The target was a Fic/DOC family protein from Methanomethylovorans.

Target sequence: MYIVTADNIKDIHDEVIANSGGSPGVLIIGTLEHISFECNRKQRAFVKAAVALHGVVTMHPFFDGNKRTGLAIAYVILRSHGYELQAEEEDIIDFLLQVACYKVDLKGVEEWFRKSTVRA

Starting nanobody, numbered sequentially along the chain: QVQLQESGGGLVQAGGSLRLSCVASGRVPRPLEMVWFRQAPGKERKFVAAIFLSYTNYAESVKGRFTISRDNAKNTVHLQMNSLKPEDTAVYYCHSFDISNFRFYWGKGTQVTVSS

Predicted starting complex, target first:
């Protein structure tokens, strides 16, 4: 996924809710458009994935599933650029909680991806 | 727990075709992404193809020859491999990421051997 759209993020969210449960629905549509726009300005895989994850997790465009959706879209971006996420469940949960609590900025997310992925 | 089972591997002549299948079973959530990797003897595991929703991605070395597809009703992913080359010889692994539980699952692999 080299081009990110608001519809892509929404489609991924719909699938996340179907798998995990929770209330469907977009809380703020303009936020999805903003996140997609900022993602598409970036060429590097880790930066693009970081904008997607950090944006979805911290700006809360959905009622539920923002952490899972943010991770899912970032994961798809990384895979499409030839990277495999290698992290334990506990590390992923802790990382997402830290992002959601504003303890990790964009650069911190990029660094976490660099440490937590391998070239596939 | 999700269990992944590959099938469809075997010996085939160069230029031939094989169709791999990966069936997800057990307590089966619908996985967000299903991925094929391959590993030649003594080499690192390499990405082959992935399917996520309606989106597909392929390694450059297999584009135009391999097609990944998904049958959600049977929790099955297929890899149609055409125009096979000796360099495609490897153990092919099915892989999934369960976003609900943040867990990665691997199959045991299926051998594909392409003879000259």

All structures and effects were computed rather than measured, with each outcome drawn from a comparison of predicted interfaces.

Round 1 mutated the binder's Phe97 to Tyr and Ile99 to Leu, both in CDR3, and was predicted to be strongly deleterious relative to the starting design, the initial reference. Phe97 had packed against target Leu71, Tyr75 and Ile92, and Ile99 against Leu71 and Ala72. The variant could not be placed reliably on the target. This largely hydrophobic patch may have had little room for an added hydroxyl or a differently branched side chain.

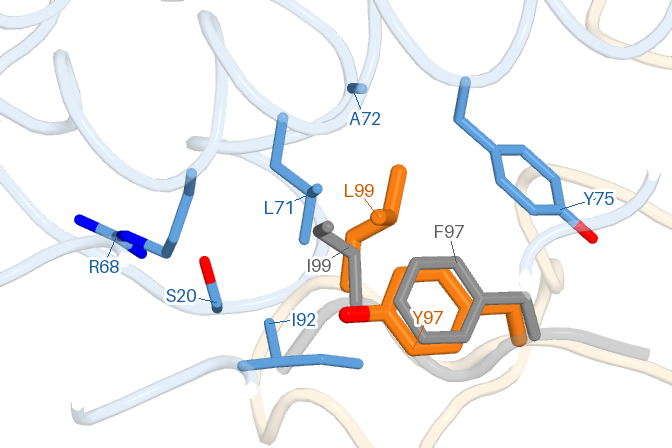
Phe97 to Tyr and Ile99 to Leu near target Leu71, Ala72, Tyr75 and Ile92, with old side chains gray, new ones orange and target residues blue. The close-ups each come from a single predicted structure, whose polar contacts are dashed; the discussion ignores those that don't recur across predictions.

In round 2, Phe97 to Leu and Ser100 to Glu were expected to reduce affinity sharply. Ser100 had rested against target Ser20 and formed a backbone hydrogen bond with Arg68. No dependable binding geometry emerged. Leucine offered less packing surface than the phenyl ring, and glutamate brought bulk and charge to a serine's position, so either could have been responsible.

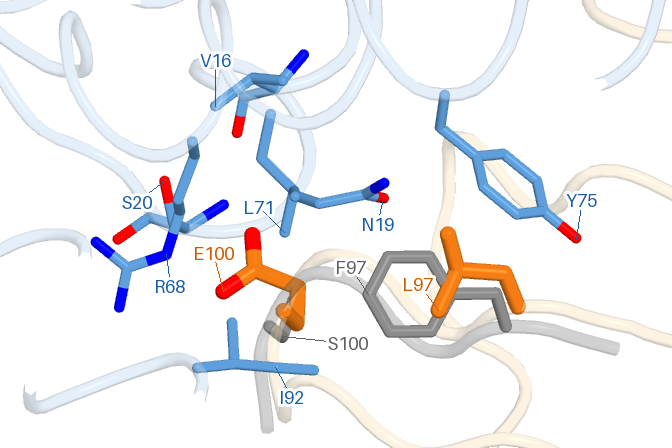
Phe97 to Leu and Ser100 to Glu near target Ser20, Arg68, Leu71 and Tyr75.

Round 3 paired Arg30 to Trp in CDR1 with Ile99 to Leu, a combination predicted to be highly deleterious. Tryptophan could not replace the salt bridge from Arg30 to target Glu15, and the binder's position became uncertain. Leu99 had now appeared in two poor variants, which cast suspicion on it without isolating its effect.

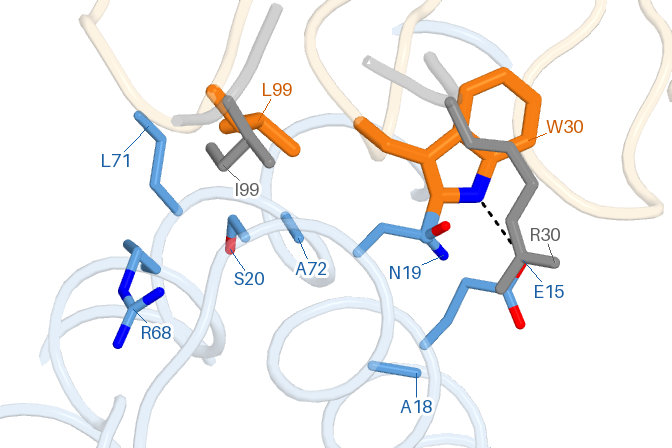
Arg30 to Trp and Ile99 to Leu near target Glu15, Leu71 and Ala72.

A large drop in affinity was expected for round 4, Arg30 to Gln with Phe52 to Ala. Phe52, in CDR2, had covered target Ile12, Ala72 and Val76, and the variant had no well-defined placement. Trimming that ring to a methyl group probably left a hydrophobic gap, while glutamine removed a charge opposite target Glu15.

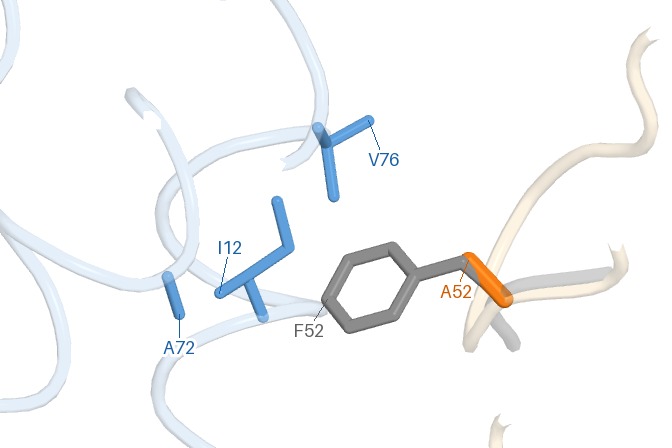
Phe52 to Ala, overlaid on the reference pose, with target Ile12, Ala72 and Val76.

Arg30 to Leu and Leu53 to Arg, in round 5, were also predicted to be strongly deleterious. Leu53 of CDR2 had packed on target Ile12 and Glu15. Although the target presented acidic residues nearby, moving the positive charge from one loop to the other gave no credible complex. Arginine may have been a poor partner for the nonpolar Ile12.

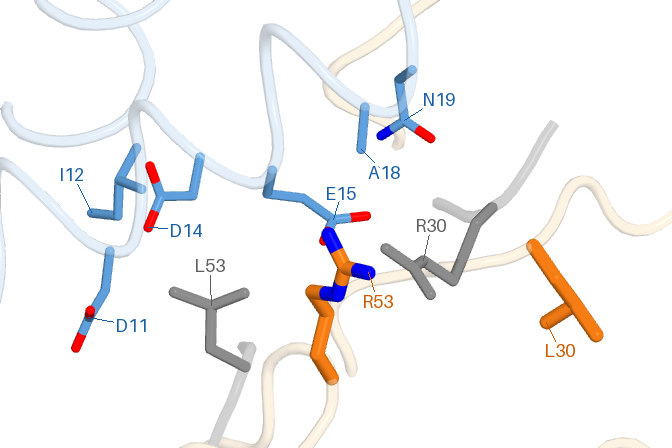
Arg30 to Leu and Leu53 to Arg near target Asp11, Ile12 and Glu15.

Round 6 introduced Leu32 to Gln and Tyr55 to Val, which were expected to reduce affinity. In the reference, Leu32 of CDR1 leaned on target Glu15, while Tyr55 of CDR2 packed on Met1 and hydrogen-bonded to Asn8. The new contacts could not be determined, but valine lacked both the reach and the hydroxyl of tyrosine, and glutamine made a packing position polar.

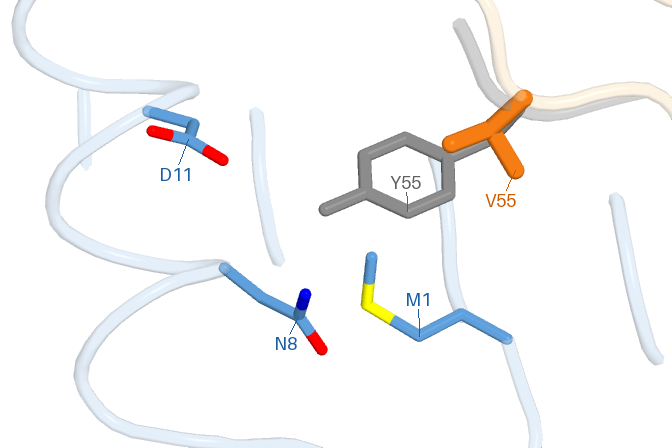
Tyr55 to Val, overlaid on the reference pose, with target Met1, Asn8 and Asp11.

For round 7, Leu32 to Phe with Arg103 to Tyr, the prediction was strongly deleterious. Arg103 in CDR3 had both packed on target Glu89 and formed a salt bridge with it. The modelled complex was unreliable, perhaps because that charge pair was gone, or because a rigid ring at binder position 32 fitted badly beside target Glu15.

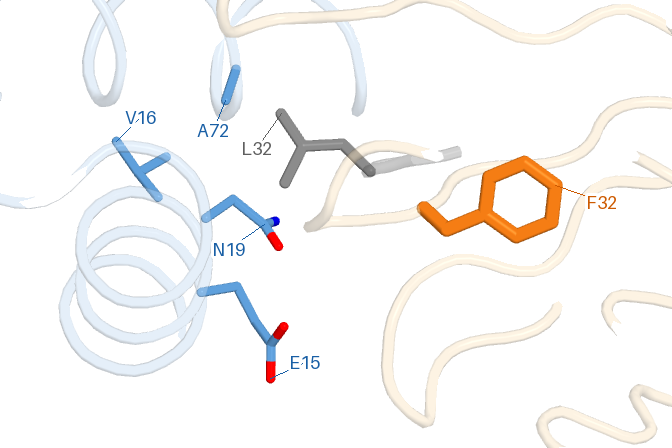
Leu32 to Phe near target Glu15, Val16, Asn19 and Ala72.

Round 8 combined Val35 to Pro with Phe102 to Leu and was expected to reduce affinity greatly. Val35, at the end of CDR1, had only grazed target Arg79, whereas Phe102 of CDR3 had nestled among Arg68, Leu71, Glu89, Ile92, Ile93 and Leu96. No convincing pose remained. Leucine may have underfilled that pocket, although proline could equally have disturbed the binder's own backbone.

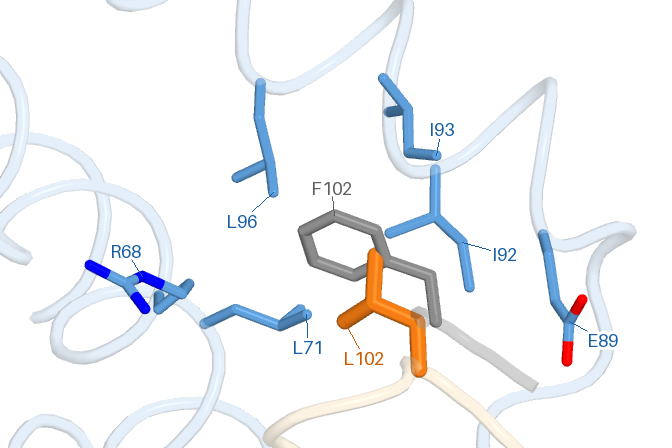
Phe102 to Leu among target Arg68, Leu71, Glu89, Ile92, Ile93 and Leu96.

Round 9, Pro29 to Arg with Arg103 to Lys, was predicted to be strongly beneficial and became the reference. Pro29 in CDR1 had brushed target Asn19, and Arg29 found no consistent partner. Lys103 kept the packing and salt bridge with target Glu89, and the binder's Asn57 gained a hydrogen bond to Ser80. These modest differences did not explain so large a gain, nor show which mutation supplied it.

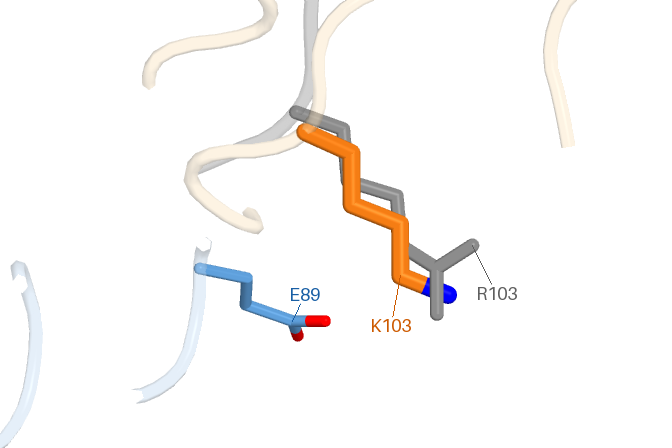
Arg103 to Lys beside target Glu89.

In round 10, Phe52 to Met and Leu53 to Phe were expected to reduce affinity. Phe52 had packed on target Ile12 and Val76, whereas methionine left Ile12 and lay against Tyr75, Val76 and Arg79. Phe53 kept the leucine's contacts and added Val76. The binder's Tyr55 traded target Met1 for Ser80, while its Leu32 and Val35 lost their packing on Glu15 and Arg79. Moving the ring along CDR2 apparently unsettled the surrounding fit.

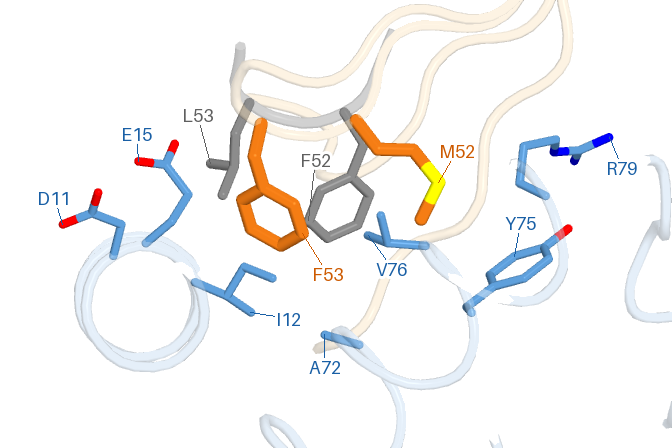
Phe52 to Met and Leu53 to Phe near target Ile12, Glu15, Tyr75, Val76 and Arg79.

Leu53 to Phe returned in round 11 alongside Ser100 to Thr, and the pair was predicted to be highly deleterious. This time the binder could not be positioned with confidence. Since Phe53 had allowed a defined complex in round 10, the trouble may have been its crowding against the retained Phe52, or the extra methyl of Thr100 where serine had met target Ser20.

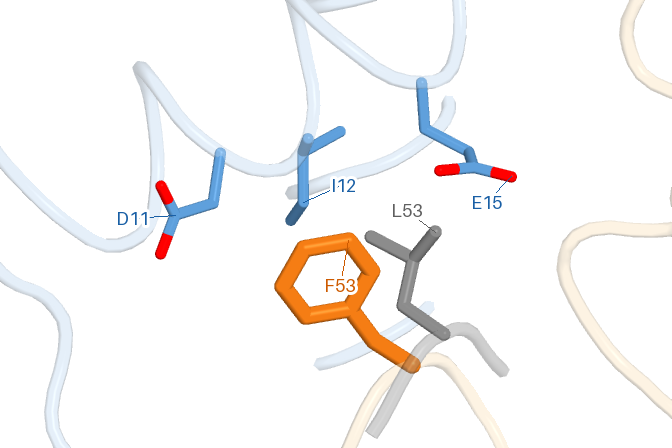
Leu53 to Phe near target Asp11, Ile12 and Glu15.

Round 12 changed Phe102 to His and Lys103 back to Arg, with affinity expected to fall steeply. The interface was no longer well defined. Arg103 had paired with target Glu89 in the starting design, so histidine was the likelier cause: its smaller, polar ring seemed ill suited to target Leu71, Ile92, Ile93 and Leu96. The reversion may also have surrendered some of the round 9 gain.

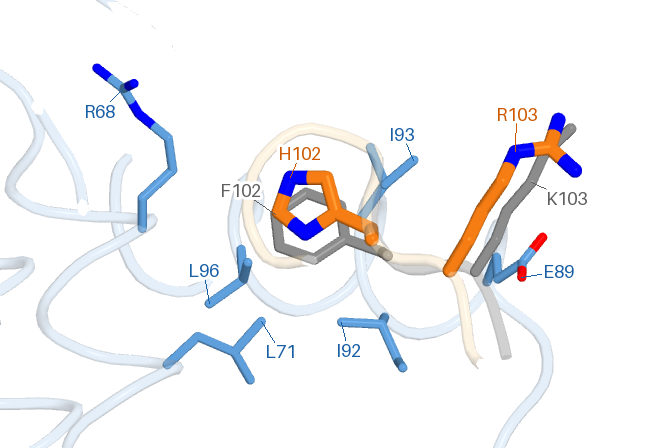
Phe102 to His and Lys103 to Arg near target Leu71, Glu89, Ile92, Ile93 and Leu96.

Asn57 to Gln and Ile99 to Val, in round 13, were expected to enhance affinity, and both entered the reference. Asn57 in CDR2 had packed on target Arg79 and hydrogen-bonded to Ser80, while the longer glutamine packed on both and bonded to their backbone. Val99 kept target Arg68 and Ala72 but released Leu71. Unlike leucine, it retained isoleucine's branching next to the backbone, which may have suited the site.

Elsewhere, the binder's Arg29 engaged target Ala18 and Asn19, and its Glu33 gained packing on Arg79 as Phe47 and Ala50 lost theirs. Tyr55 gave up its bond to target Asn8. With so much rearranged, neither mutation could be credited alone.

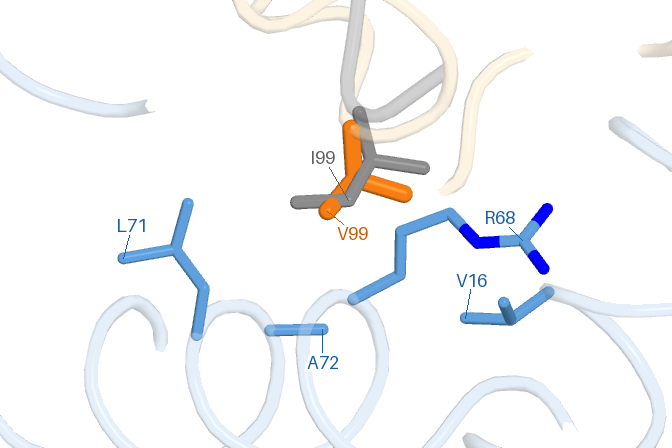
Ile99 to Val near target Val16, Arg68, Leu71 and Ala72.

Round 14 brought Leu32 to Met and Phe102 to Tyr, which were predicted to be beneficial and were carried forward. Flexible, nonpolar methionine kept the contact with target Glu15 and also reached Ile12. Tyr102 lost Glu89 but otherwise occupied the same pocket, consistent with a preference for a six-membered aromatic ring. The binder's Arg29 exchanged its hydrogen bond to the target Ala18 backbone for a salt bridge with Glu15. Its Arg30 lost a backbone bond to Asn19, and Leu53 lost packing on Asp11.

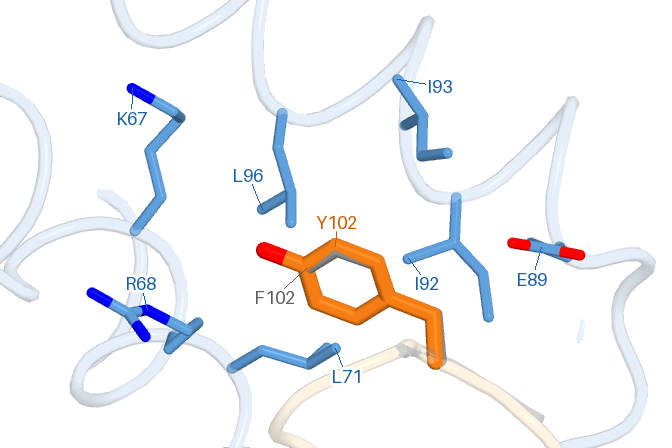
Phe102 to Tyr among target Arg68, Leu71, Glu89, Ile92, Ile93 and Leu96.

The mutations of round 15, Arg30 to Leu and Asn101 to Ser, were predicted to be neutral and were not kept. Leu30 gave up the salt bridge and made only glancing contact with target Glu15, while CDR3 position 101 stayed marginal to Glu89. The binder's Ser100 regained its backbone bond to target Arg68. Arg29 may have made a second charge at Glu15 dispensable, a backup absent when Arg30 was replaced in earlier rounds.

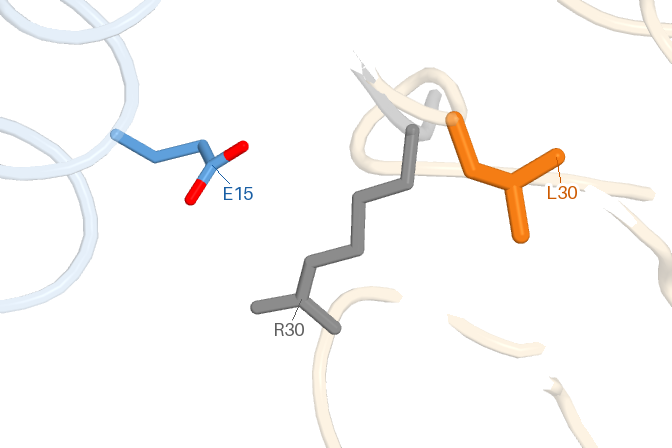
Arg30 to Leu beside target Glu15.

Round 16, Leu53 to Gln with Ser100 to Gly, was expected to reduce affinity. Gln53 hydrogen-bonded to target Tyr2 and the Asn8 backbone and packed on Asn8 and Ile12, but left Glu15. Glycine only skimmed Ser20, where serine had packed. In CDR1, Arg27 and Arg30 gained hydrogen bonds to target Asn19 and Met32 reached Ala72, but Arg29 lost Glu15, Ala18 and Asn19. The new contacts apparently did not repay the lost packing and charge pair.

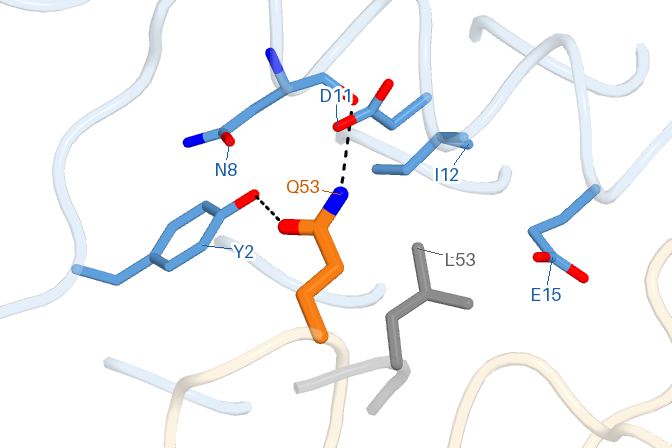
Leu53 to Gln near target Tyr2, Asn8, Ile12 and Glu15.

In round 17, Arg29 to Phe and Tyr102 to Trp were predicted to be strongly deleterious. No trustworthy arrangement of the complex was found. Phenylalanine could not reproduce the salt bridge from Arg29 to target Glu15, and tryptophan's double ring may have been too wide for the pocket that held Tyr102.

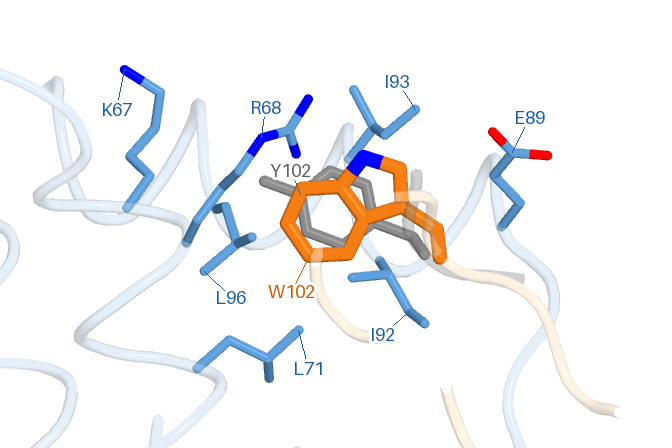
Tyr102 to Trp among target Arg68, Leu71, Ile92, Ile93 and Leu96.

The round 14 design stood as the best overall, with a confidently modelled interface and a predicted affinity far above that of the start. It carried Pro29 to Arg, Leu32 to Met, Asn57 to Gln, Ile99 to Val, Phe102 to Tyr and Arg103 to Lys.

Final sequence: QVQLQESGGGLVQAGGSLRLSCVASGRVRRPMEMVWFRQAPGKERKFVAAIFLSYTQYAESVKGRFTISRDNAKNTVHLQMNSLKPEDTAVYYCHSFDVSNYKFYWGKGTQVTVSS

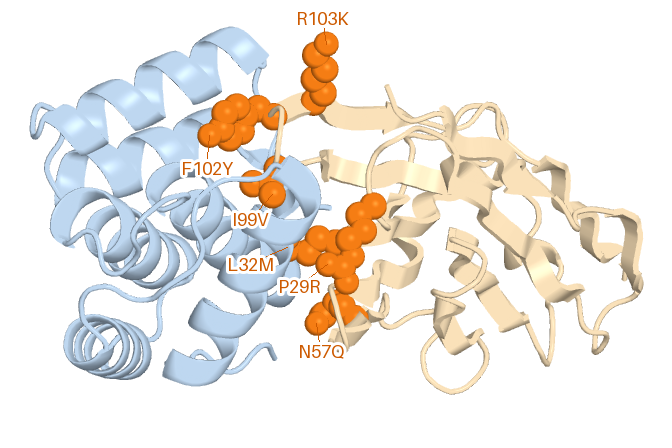
The final complex, with the target pale blue, the binder pale orange and the mutated side chains as orange spheres.

Because every mutation came with a partner, preferences at single positions remained inferences. The predictions favored a hydrophobic CDR3 core, with Tyr or Phe at binder position 102 in the pocket of target Arg68, Leu71, Ile92, Ile93 and Leu96. Beside it, they favored Phe97 against target Leu71, Tyr75 and Ile92, Val or Ile at 99 against Ala72, and a small Ser100 against Ser20. Around target Ile12, they favored the binder's Phe52 and Leu53 with a flexible Met32, while Tyr55 covered the target's N-terminus and Gln57 met Ser80.

Charge complementarity framed this packing. The favored design offered target Glu15 two arginines, at 29 and 30, of which the second appeared replaceable when the first was present. It also set Lys103 against target Glu89, and the untested Glu33 against Tyr75 and Arg79. The predictions argued against Leu, His or Trp at binder position 102, Leu at 99, aromatic replacements for Arg29 or the basic residue at 103, and any of the substitutions tried at 52, 53, 55, 97 and 100. Within the core, they favored only small changes that preserved side-chain shape.